The target is a DUF5640 domain-containing protein from the bacterium Dyadobacter; DUF marks a domain of unknown function. The binder is a nanobody, a single antibody domain that meets its target mainly through three loops, CDR1, CDR2 and CDR3. Both the structures and the binding outcomes described here are computed predictions, not measurements. Residues are numbered sequentially along each chain as shown.

Target sequence: MKQILIILLGFFIISCSGNSQGDSVKNKYVGEWDKVKGKASTLTIYEENDGLFLKYSKGDKYPLKFEKEGNYYSAVTGFGATPLLIENNVLEINGTKYQKR

Starting nanobody: EVQLVESGGGLVQPGGSLRLSCAASGSLSDVIAMAWYRQAPGKGRELVAGITSGGSTKYADSVKGRFTISRDNAKNTLYLQMNSLRPEDTAVYYCAFIKINYRYAGVIVYWGQGTLVTVSS

Predicted complex (target, then binder):
Amino acid sequence: MKQILIILLGFFIISCSGNSQGDSVKNKYVGEWDKVKGKASTLTIYEENDGLFLKYSKGDKYPLKFEKEGNYYSAVTGFGATPLLIENNVLEINGTKYQKR
Amino acid sequence: EVQLVESGGGLVQPGGSLRLSCAASGSLSDVIAMAWYRQAPGKGRELVAGITSGGSTKYADSVKGRFTISRDNAKNTLYLQMNSLRPEDTAVYYCAFIKINYRYAGVIVYWGQGTLVTVSS
């Protein structure tokens, strides 16, 4: 046994009973997104188990982490995080731009 | 569980080349990224190169242009081609496979045992 399986129970207790604006940020992301230049390149951002996920059309899927200090989400890979930045309903990931369908 | 077996390390002269391999087995669903890390004596473990399941790559500045990460999904094998090796590349190299952990909105990292690369005249 050369691997150590570390299971950390990440339980995000979000007590947002008096504030639903966290849902407002998620709503900007949730949906289907088409690459602005080029065809057949799409992605979906969706909510599952109180978390956000990014799924590309070819099936690869990444958990999203909320970056509180910048009020945005990043895609997490374990060796880095890629910001998902939205401006004027345009999503930008590593210089690639997507428009919400 | 994921089991990882690295191979391809050894002794090489400066300027030489090595190709590291990492054969993966076990439960490989939801692997989102694979990477090579290294640890030199007296130093922390650092990322050398990573590749996402979507094919995007990242390299440490110190190896960019000399090292190439690649994978063979049919064989569940991750590779690191190391060219123009320098004494500073001497380290134990570790393969890592990174899976989604849905329970805490994060990842689980599985490590191999390491393979030693020594660059010395």

The site on the target combines strand residues F53, K61, Y62 and P63 with loop residues T77, G78 and F79. In the starting model, the nanobody's CDR1 and CDR2 lie over Y62, T77 and F79, while CDR3 reaches G78, F79, F53, K61 and P63. Much of this surface is apolar or aromatic, but K61 carries a positive charge, and its neighbor D60 a negative one.

## G54D/Y102E

Does G54D/Y102E hurt or help the nanobody's binding to the target? G54, in CDR2, makes a backbone hydrogen bond to the target's Y62. Y102, in CDR3, packs against F53 and K61 and hydrogen-bonds to K61.

Prediction: It hurts. The mutant is expected to bind worse than the starting design, which stays the reference. The model gives no trustworthy placement for either new side chain, so the contacts can't explain the result. Both changes add a negative charge, and their effects can't be separated here.

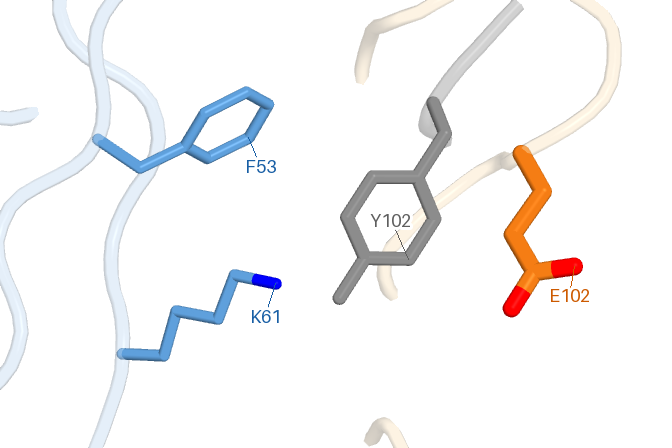
Close-up of Y102E laid onto the earlier design's pose, with the old side chain in gray, the new one in orange and target residues F53 and K61 in blue. Each close-up shows one of several predicted models, with close polar atoms joined by dashes; the text follows the consensus of the predictions, so the two can differ.

## A33L/N101Y

How does the A33L/N101Y mutant compare with the best design so far? A33, in CDR1, packs against the target's F79. N101, in CDR3, has no steady contact with the target.

Prediction: It binds worse than the reference, which is still the starting design. The modelled interface is too uncertain to assign new contacts. Both new side chains are much larger than the old ones, so crowding is a plausible cause, but the pair doesn't show which change matters.

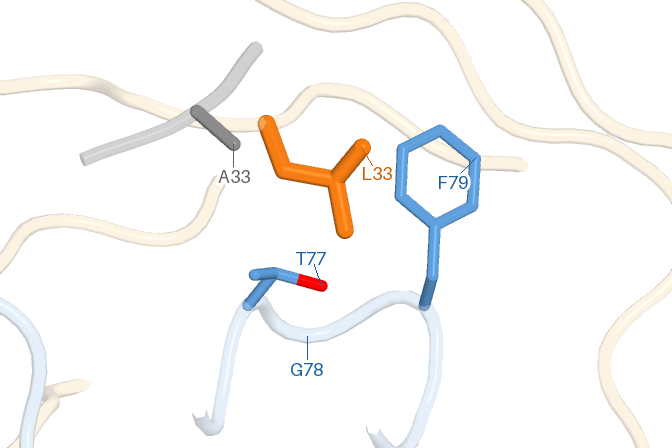
Close-up of A33L, with target residues T77, G78 and F79.

## G54D/G55L

How does the G54D/G55L mutant bind the target, set against the best design so far? Both changes sit side by side in CDR2. G54 offers its backbone hydrogen bond to Y62, and G55 has no steady contact.

Prediction: It binds far more tightly than the reference. D54 keeps the backbone bond to Y62, and its side chain adds hydrogen bonds to Y62 and to the backbone of D60, while packing against Y56, G59 and Y62. It does sit near the like charge of D60. L55 packs on Y56, Y62 and T82, and its backbone bonds to N94. The pose shifts too, with some contacts gained and others lost elsewhere. Probably the two glycines, lacking side chains, left room for useful contacts, though the pair doesn't divide the credit. D54 and L55 are carried forward.

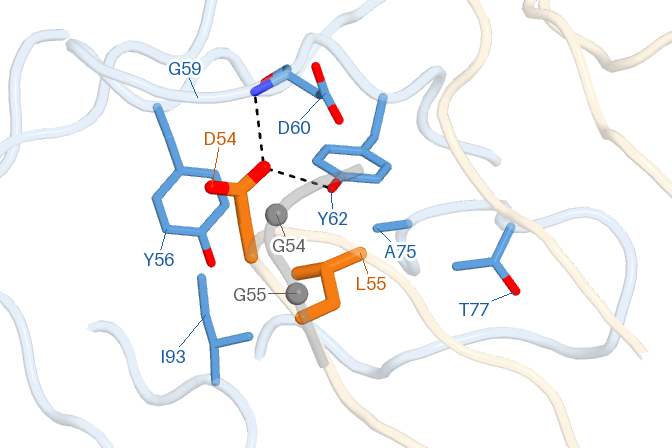
Close-up of G54D and G55L, with target residues Y56, G59, D60, Y62, A75, T77 and I93.

## L55F/Y102F

Stronger binder, weaker binder or no change: where does L55F/Y102F belong? L55 packs on the target's Y56, Y62 and T82, with a backbone hydrogen bond to N94. Y102 packs on F53 and K61.

Prediction: Weaker binder, by a large margin. The best design so far keeps L55 and Y102. No reliable pose emerges for the mutant, so its new contacts remain unknown. Phenylalanine is bulkier than leucine at 55, and at 102 it lacks tyrosine's hydroxyl; either difference could contribute.

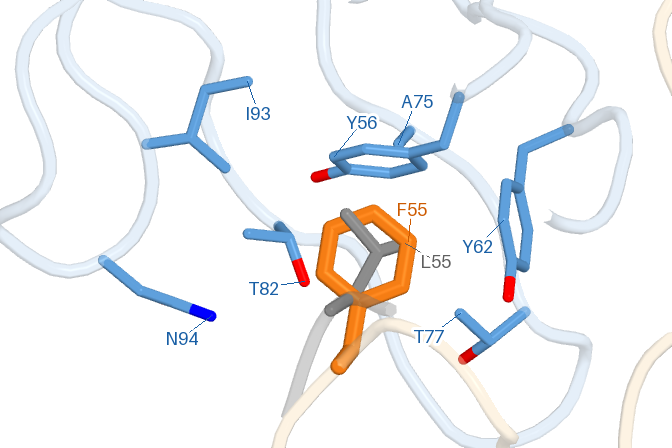
Close-up of L55F, with target residues Y56, Y62, A75, T77, T82, I93 and N94.

## D54V

Does D54V damage binding to the target? D54 packs on Y56, G59 and Y62. Its side chain hydrogen-bonds to Y62 and to the backbone of D60, and its own backbone also bonds to Y62.

Prediction: It does; binding is expected to suffer, and D54 stays. V54 still packs on Y56 and Y62, but all the hydrogen bonds are gone, as is the contact with G59. Valine's apolar side chain can't replace aspartate's polar contacts. It also removes the like charge near D60, yet that relief doesn't appear to compensate.

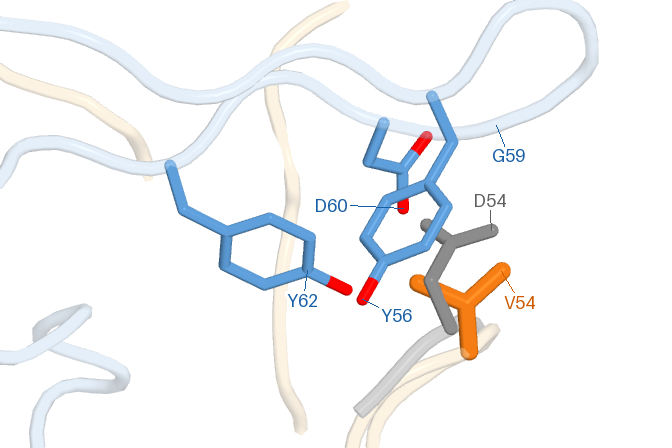
Close-up of D54V, with target residues Y56, G59, D60 and Y62.

## A33E

Would A33E help or hurt the nanobody's binding? A33 is a small CDR1 residue packed against T77 and F79 on the target.

Prediction: It hurts, and the predicted loss is large, so A33 remains in the best design so far. The model can't place the mutant with confidence. Glutamate is both larger than alanine and charged, a likely poor match for a spot beside aromatic F79.

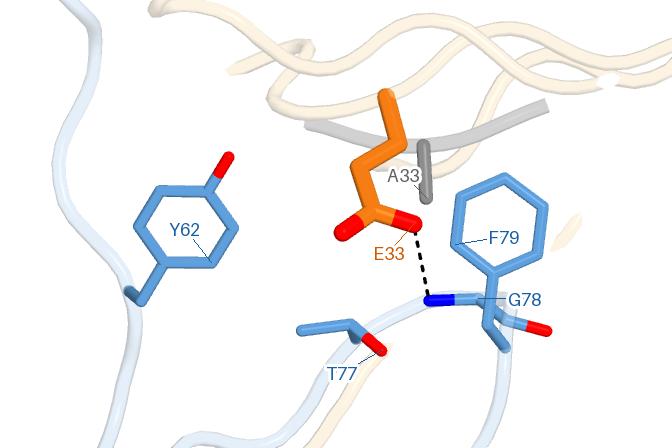
Close-up of A33E, with target residues Y62, T77, G78 and F79.

## G50E/I98R

Following G50E/I98R, how does the nanobody compare with the best design so far? G50, in CDR2, only grazes the target's F79. I98, in CDR3, packs on T77 and G78.

Prediction: It binds far worse than the reference, which is left unchanged. The contacts of E50 and R98 can't be read reliably from the model. Two apolar positions have become large and charged, and that probably suits the surroundings of F79 badly. The share of each change is unresolved.

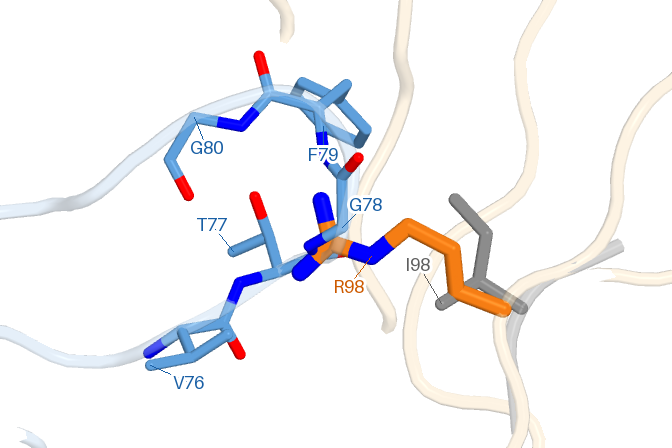
Close-up of I98R laid onto the earlier design's pose, with target residues V76, T77, G78, F79 and G80.

## L55M

How does the L55M mutant bind compared with the best design so far? L55 packs on Y56, Y62 and T82 of the target, and its backbone hydrogen-bonds to N94.

Prediction: It binds more weakly than the reference, so L55 stays. The contacts don't explain this. M55 keeps all of leucine's contacts and adds packing on the target's L54 and A75. Elsewhere, I32 gains D60 and I98 gains F79. A longer contact list evidently doesn't guarantee a better predicted binder.

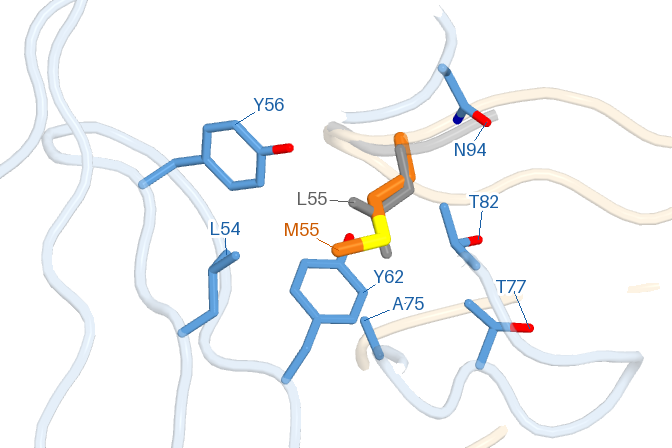
Close-up of L55M, with target residues L54, Y56, Y62, A75, T77, T82 and N94.

## M34D

Is M34D a stronger binder, a weaker binder or no change? M34 is a CDR1 residue that makes only marginal contact with the target's F79.

Prediction: Weaker binder, and by a wide margin; M34 is retained. The mutant's pose is not dependable, and so slight an original contact can't account for so large a loss. Swapping an apolar side chain for a charged one may disturb the nanobody itself, but the contacts can't confirm that.

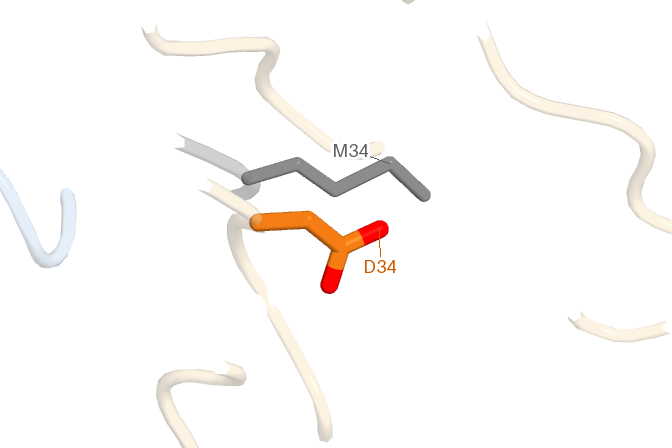
Close-up of M34D, with no target residue close enough to be drawn.

## S53T/I98L

Does S53T/I98L damage binding to the target? S53, in CDR2, hydrogen-bonds to D60. I98, in CDR3, packs on T77 and G78.

Prediction: It does, and the expected damage is large; S53 and I98 stay in place. T53 keeps the hydrogen bond to D60. L98 still packs on G78 but no longer on T77, and A33 loses T77 as well. Weaker packing around T77 is a possible reason, though it looks modest beside the size of the loss, and the two changes aren't separated.

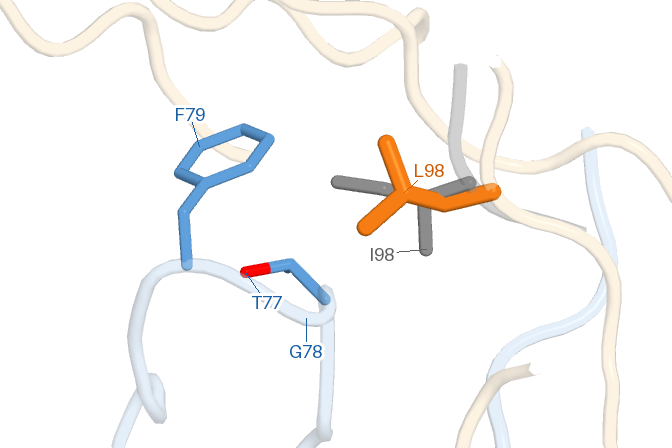
Close-up of I98L, with target residues T77, G78 and F79.

## I98M

Does I98M hurt or help binding to the target? In the best design so far, I98 packs against T77 and G78 from CDR3.

Prediction: It helps, and by a large predicted margin. M98 holds on to T77 and G78 and adds F79, while Y102 gains a hydrogen bond to K61. Methionine is apolar, longer and more flexible than isoleucine, which probably lets it cover more of this patch. M98 joins D54 and L55 in the best design so far.

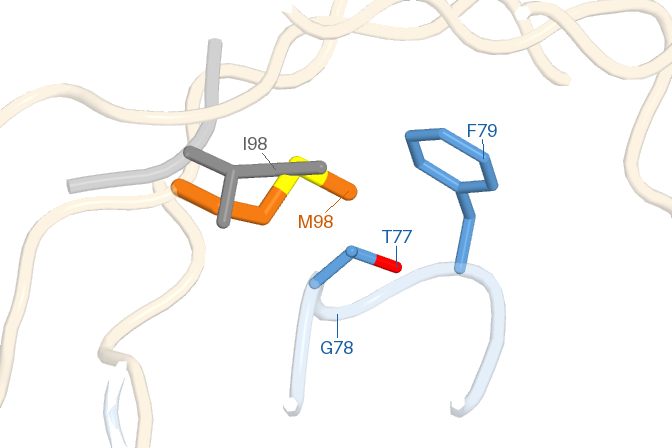
Close-up of I98M, with target residues T77, G78 and F79.

## D54F/G106S

After D54F/G106S, how does the nanobody compare with the best design so far? D54 provides the hydrogen bonds to Y62 and to the backbone of D60, and packs on Y56, G59 and Y62. G106, in CDR3, makes only a fleeting contact with P63.

Prediction: It binds far worse than the reference, which keeps D54 and G106. No confident interface is modelled. Phenylalanine's side chain can't form aspartate's hydrogen bonds, a likely part of the loss, but the contribution of G106S is not isolated.

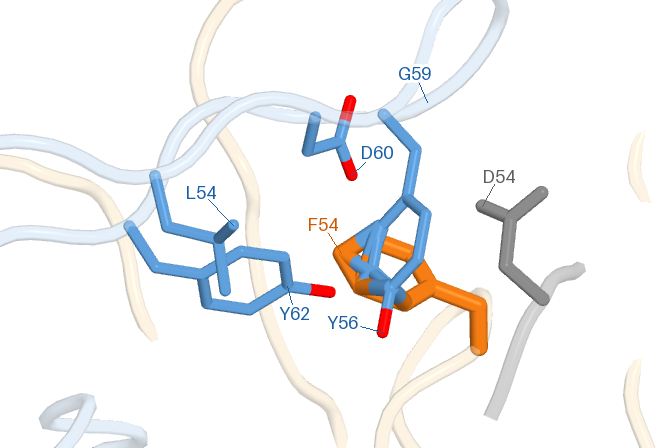
Close-up of D54F, with target residues L54, Y56, G59, D60 and Y62.

## Y102E/G106S

How does the Y102E/G106S mutant bind the target relative to the best design so far? Y102 packs on F53 and K61 and hydrogen-bonds to K61. G106 again has only slight contact with P63.

Prediction: It binds more tightly than the reference. E102 packs on K61 and forms a salt bridge with it, although it gives up F53 and sits near the like charge of E48. S106 touches P63 as lightly as glycine did. Nearby, I32 gains D60, and I100 packs on F53 and Y62. The attraction between glutamate and lysine is the likeliest reason, but the changes came together. E102 and S106 now join D54, L55 and M98.

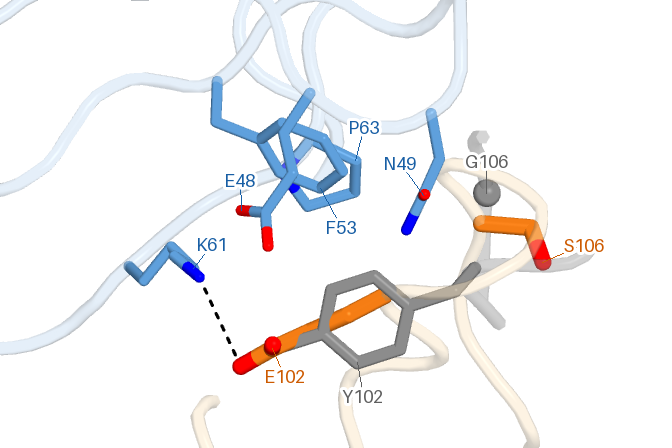
Close-up of Y102E and G106S, with target residues E48, N49, F53, K61 and P63.

## G50L/T52I

Which bin suits G50L/T52I: stronger binder, weaker binder or no change? G50 barely meets F79. T52, also in CDR2, packs on Y62, T77 and F79.

Prediction: Weaker binder, with a large expected drop; G50 and T52 stay. The model offers no firm pose to compare. Both new side chains are bulkier and apolar, so crowding near F79 is plausible, but neither change is tested alone.

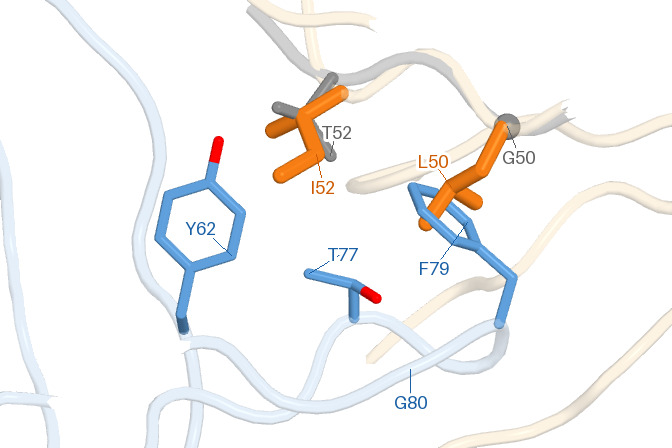
Close-up of T52I and G50L laid onto the earlier design's pose, with target residues Y62, T77, F79 and G80.

## A35V/S56K

Is binding to the target damaged by A35V/S56K? A35, in CDR1, packs on F79. S56, in CDR2, hydrogen-bonds to N94.

Prediction: It is, severely, so A35 and S56 are kept. The new contacts can't be assigned with any confidence. Valine is larger than alanine, and lysine is much longer than serine and charged. Either could disrupt the fit, and the result doesn't say which does.

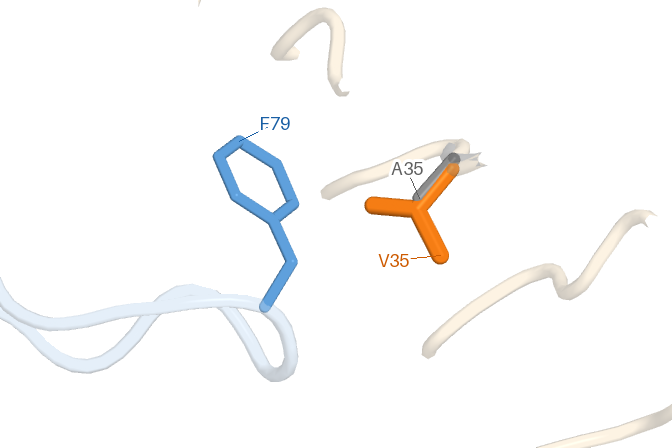
Close-up of A35V laid onto the earlier design's pose, with target residue F79.

## D54G/E102Y

Does D54G/E102Y help or hurt? Both changes restore residues of the starting design. D54 holds Y62 and the backbone of D60 by hydrogen bonds and packs on Y56, G59 and Y62. E102 packs on K61 and forms a salt bridge with it.

Prediction: It hurts, with a large predicted loss, and D54 and E102 remain. G54 hardly reaches D60 and Y62. Y102 packs on F53, hydrogen-bonds to K61 and makes a backbone bond to N49. D30 gains a salt bridge with K61, but I32, T52 and L55 each lose a contact. Losing aspartate's polar contacts is a probable factor, though the two changes share the result.

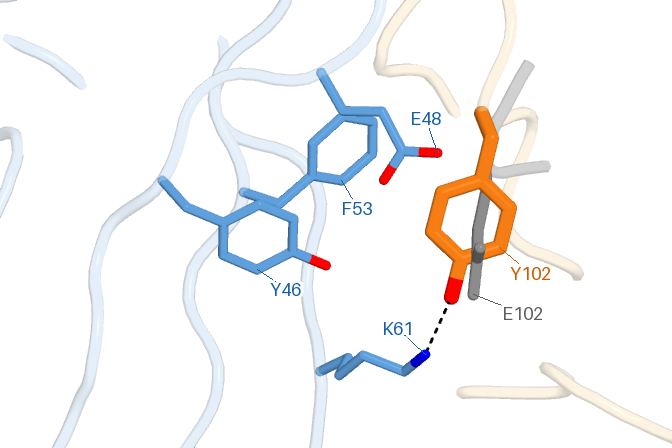
Close-up of E102Y, with target residues Y46, E48, F53 and K61.

## I108T

Following I108T, how does the nanobody compare with the best design so far? I108 lies in CDR3 and has no steady contact with the target in the current model.

Prediction: It binds comparably, and I108 is kept. T108 makes no steady contact either. Exchanging an apolar side chain for a small polar one probably matters little where the target is out of reach.

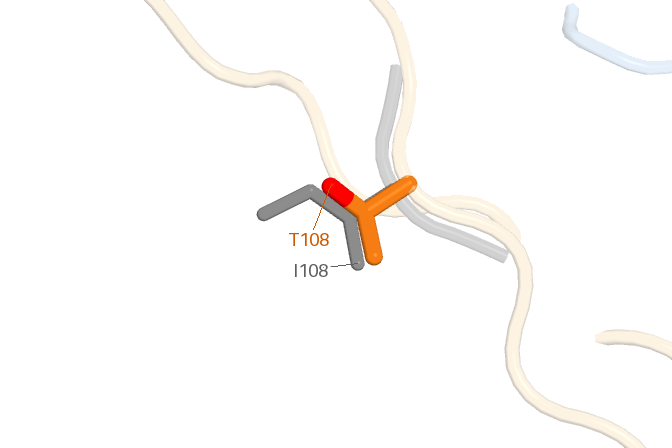
Close-up of I108T, with no target residue close enough to be drawn.

## S53L/D54Y

How does the S53L/D54Y mutant bind, compared with the best design so far? S53 hydrogen-bonds to D60. Its neighbor D54 bonds to Y62 and to the backbone of D60, and packs on Y56, G59 and Y62.

Prediction: It binds far more weakly than the reference, which keeps S53 and D54. L53 packs on D60, and Y54 packs on Y56 and D60, but the hydrogen bonds from both positions disappear. Packing seems a poor substitute for polar contacts here, though the two changes can't be told apart.

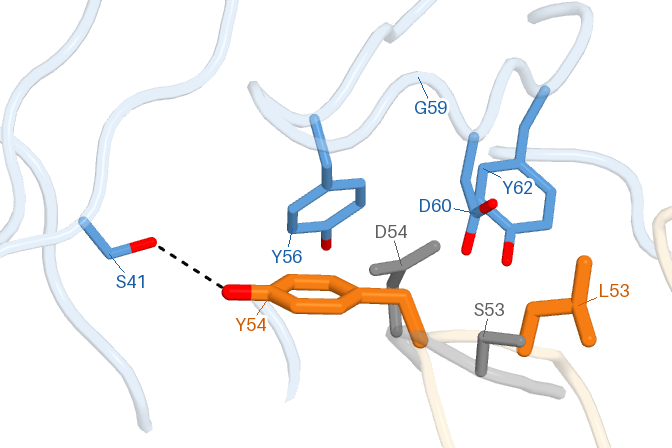
Close-up of D54Y and S53L, with target residues S41, Y56, G59, D60 and Y62.

## D54M/L55W

Stronger, weaker or unchanged: how does D54M/L55W sort? D54 supplies the hydrogen bonds to Y62 and D60's backbone, plus packing on Y56, G59 and Y62. L55 packs on Y56, Y62 and T82.

Prediction: Weaker binder, by a large margin. M54 keeps only packing on Y56 and Y62. W55 packs on the target's L54, Y62, A75 and T77 and hydrogen-bonds to Y56, but loses T82, and T52 loses Y62. The missing polar contacts of D54 probably weigh more than tryptophan's new ones, although the pair leaves this open.

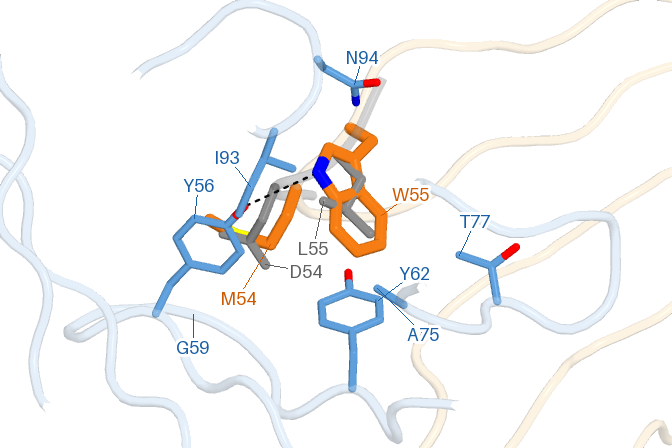
Close-up of L55W and D54M, with target residues Y56, G59, Y62, A75, T77, I93 and N94.

## The overall best design

Which design finishes ahead? It is the one carrying G54D, G55L, I98M, Y102E and G106S, predicted to bind far better than the starting nanobody, with a confidently modelled interface.

Final nanobody: EVQLVESGGGLVQPGGSLRLSCAASGSLSDVIAMAWYRQAPGKGRELVAGITSDLSTKYADSVKGRFTISRDNAKNTLYLQMNSLRPEDTAVYYCAFMKINERYASVIVYWGQGTLVTVSS

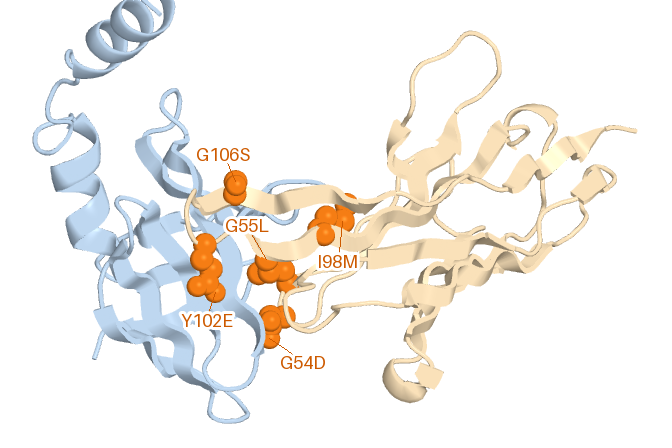
The whole final complex, with the target in pale blue, the binder in pale orange and the side chains that differ from the start as orange spheres.

## What this target wants from a binder

Which positions carry the interface, and what does each need? The predictions favor aspartate at 54, where it hydrogen-bonds to Y62 and the backbone of D60. Valine alone is predicted to weaken binding there, and glycine, phenylalanine, tyrosine and methionine all appear in weaker pairs. Next to it, leucine at 55 suits the patch formed by Y56, Y62 and T82. Methionine is predicted to be worse even with more contacts, and the pairs containing phenylalanine or tryptophan fare badly too.

At 98, the predictions favor a flexible, apolar methionine against G78 and F79. Isoleucine is predicted to be far weaker, and the pairs with leucine or arginine also lose. At 102, glutamate can pair with K61, but its gain came together with G106S, and an earlier pair containing Y102E lost in a different background. That lesson is therefore tentative.

What should be avoided? Around F79 and T77, the predictions favor keeping A33 small and uncharged; glutamate alone is very damaging, and leucine appears in a losing pair. M34 should not become aspartate. Changes at G50, T52, S53, A35 and S56 all occur in losing pairs, so leaving them alone is the cautious choice, not a proven rule. I108, away from the target, tolerates threonine.

In short, the predictions favor apolar, well-fitted side chains over F79, T77 and Y62, with polar or charged ones kept for the D60 and K61 edge.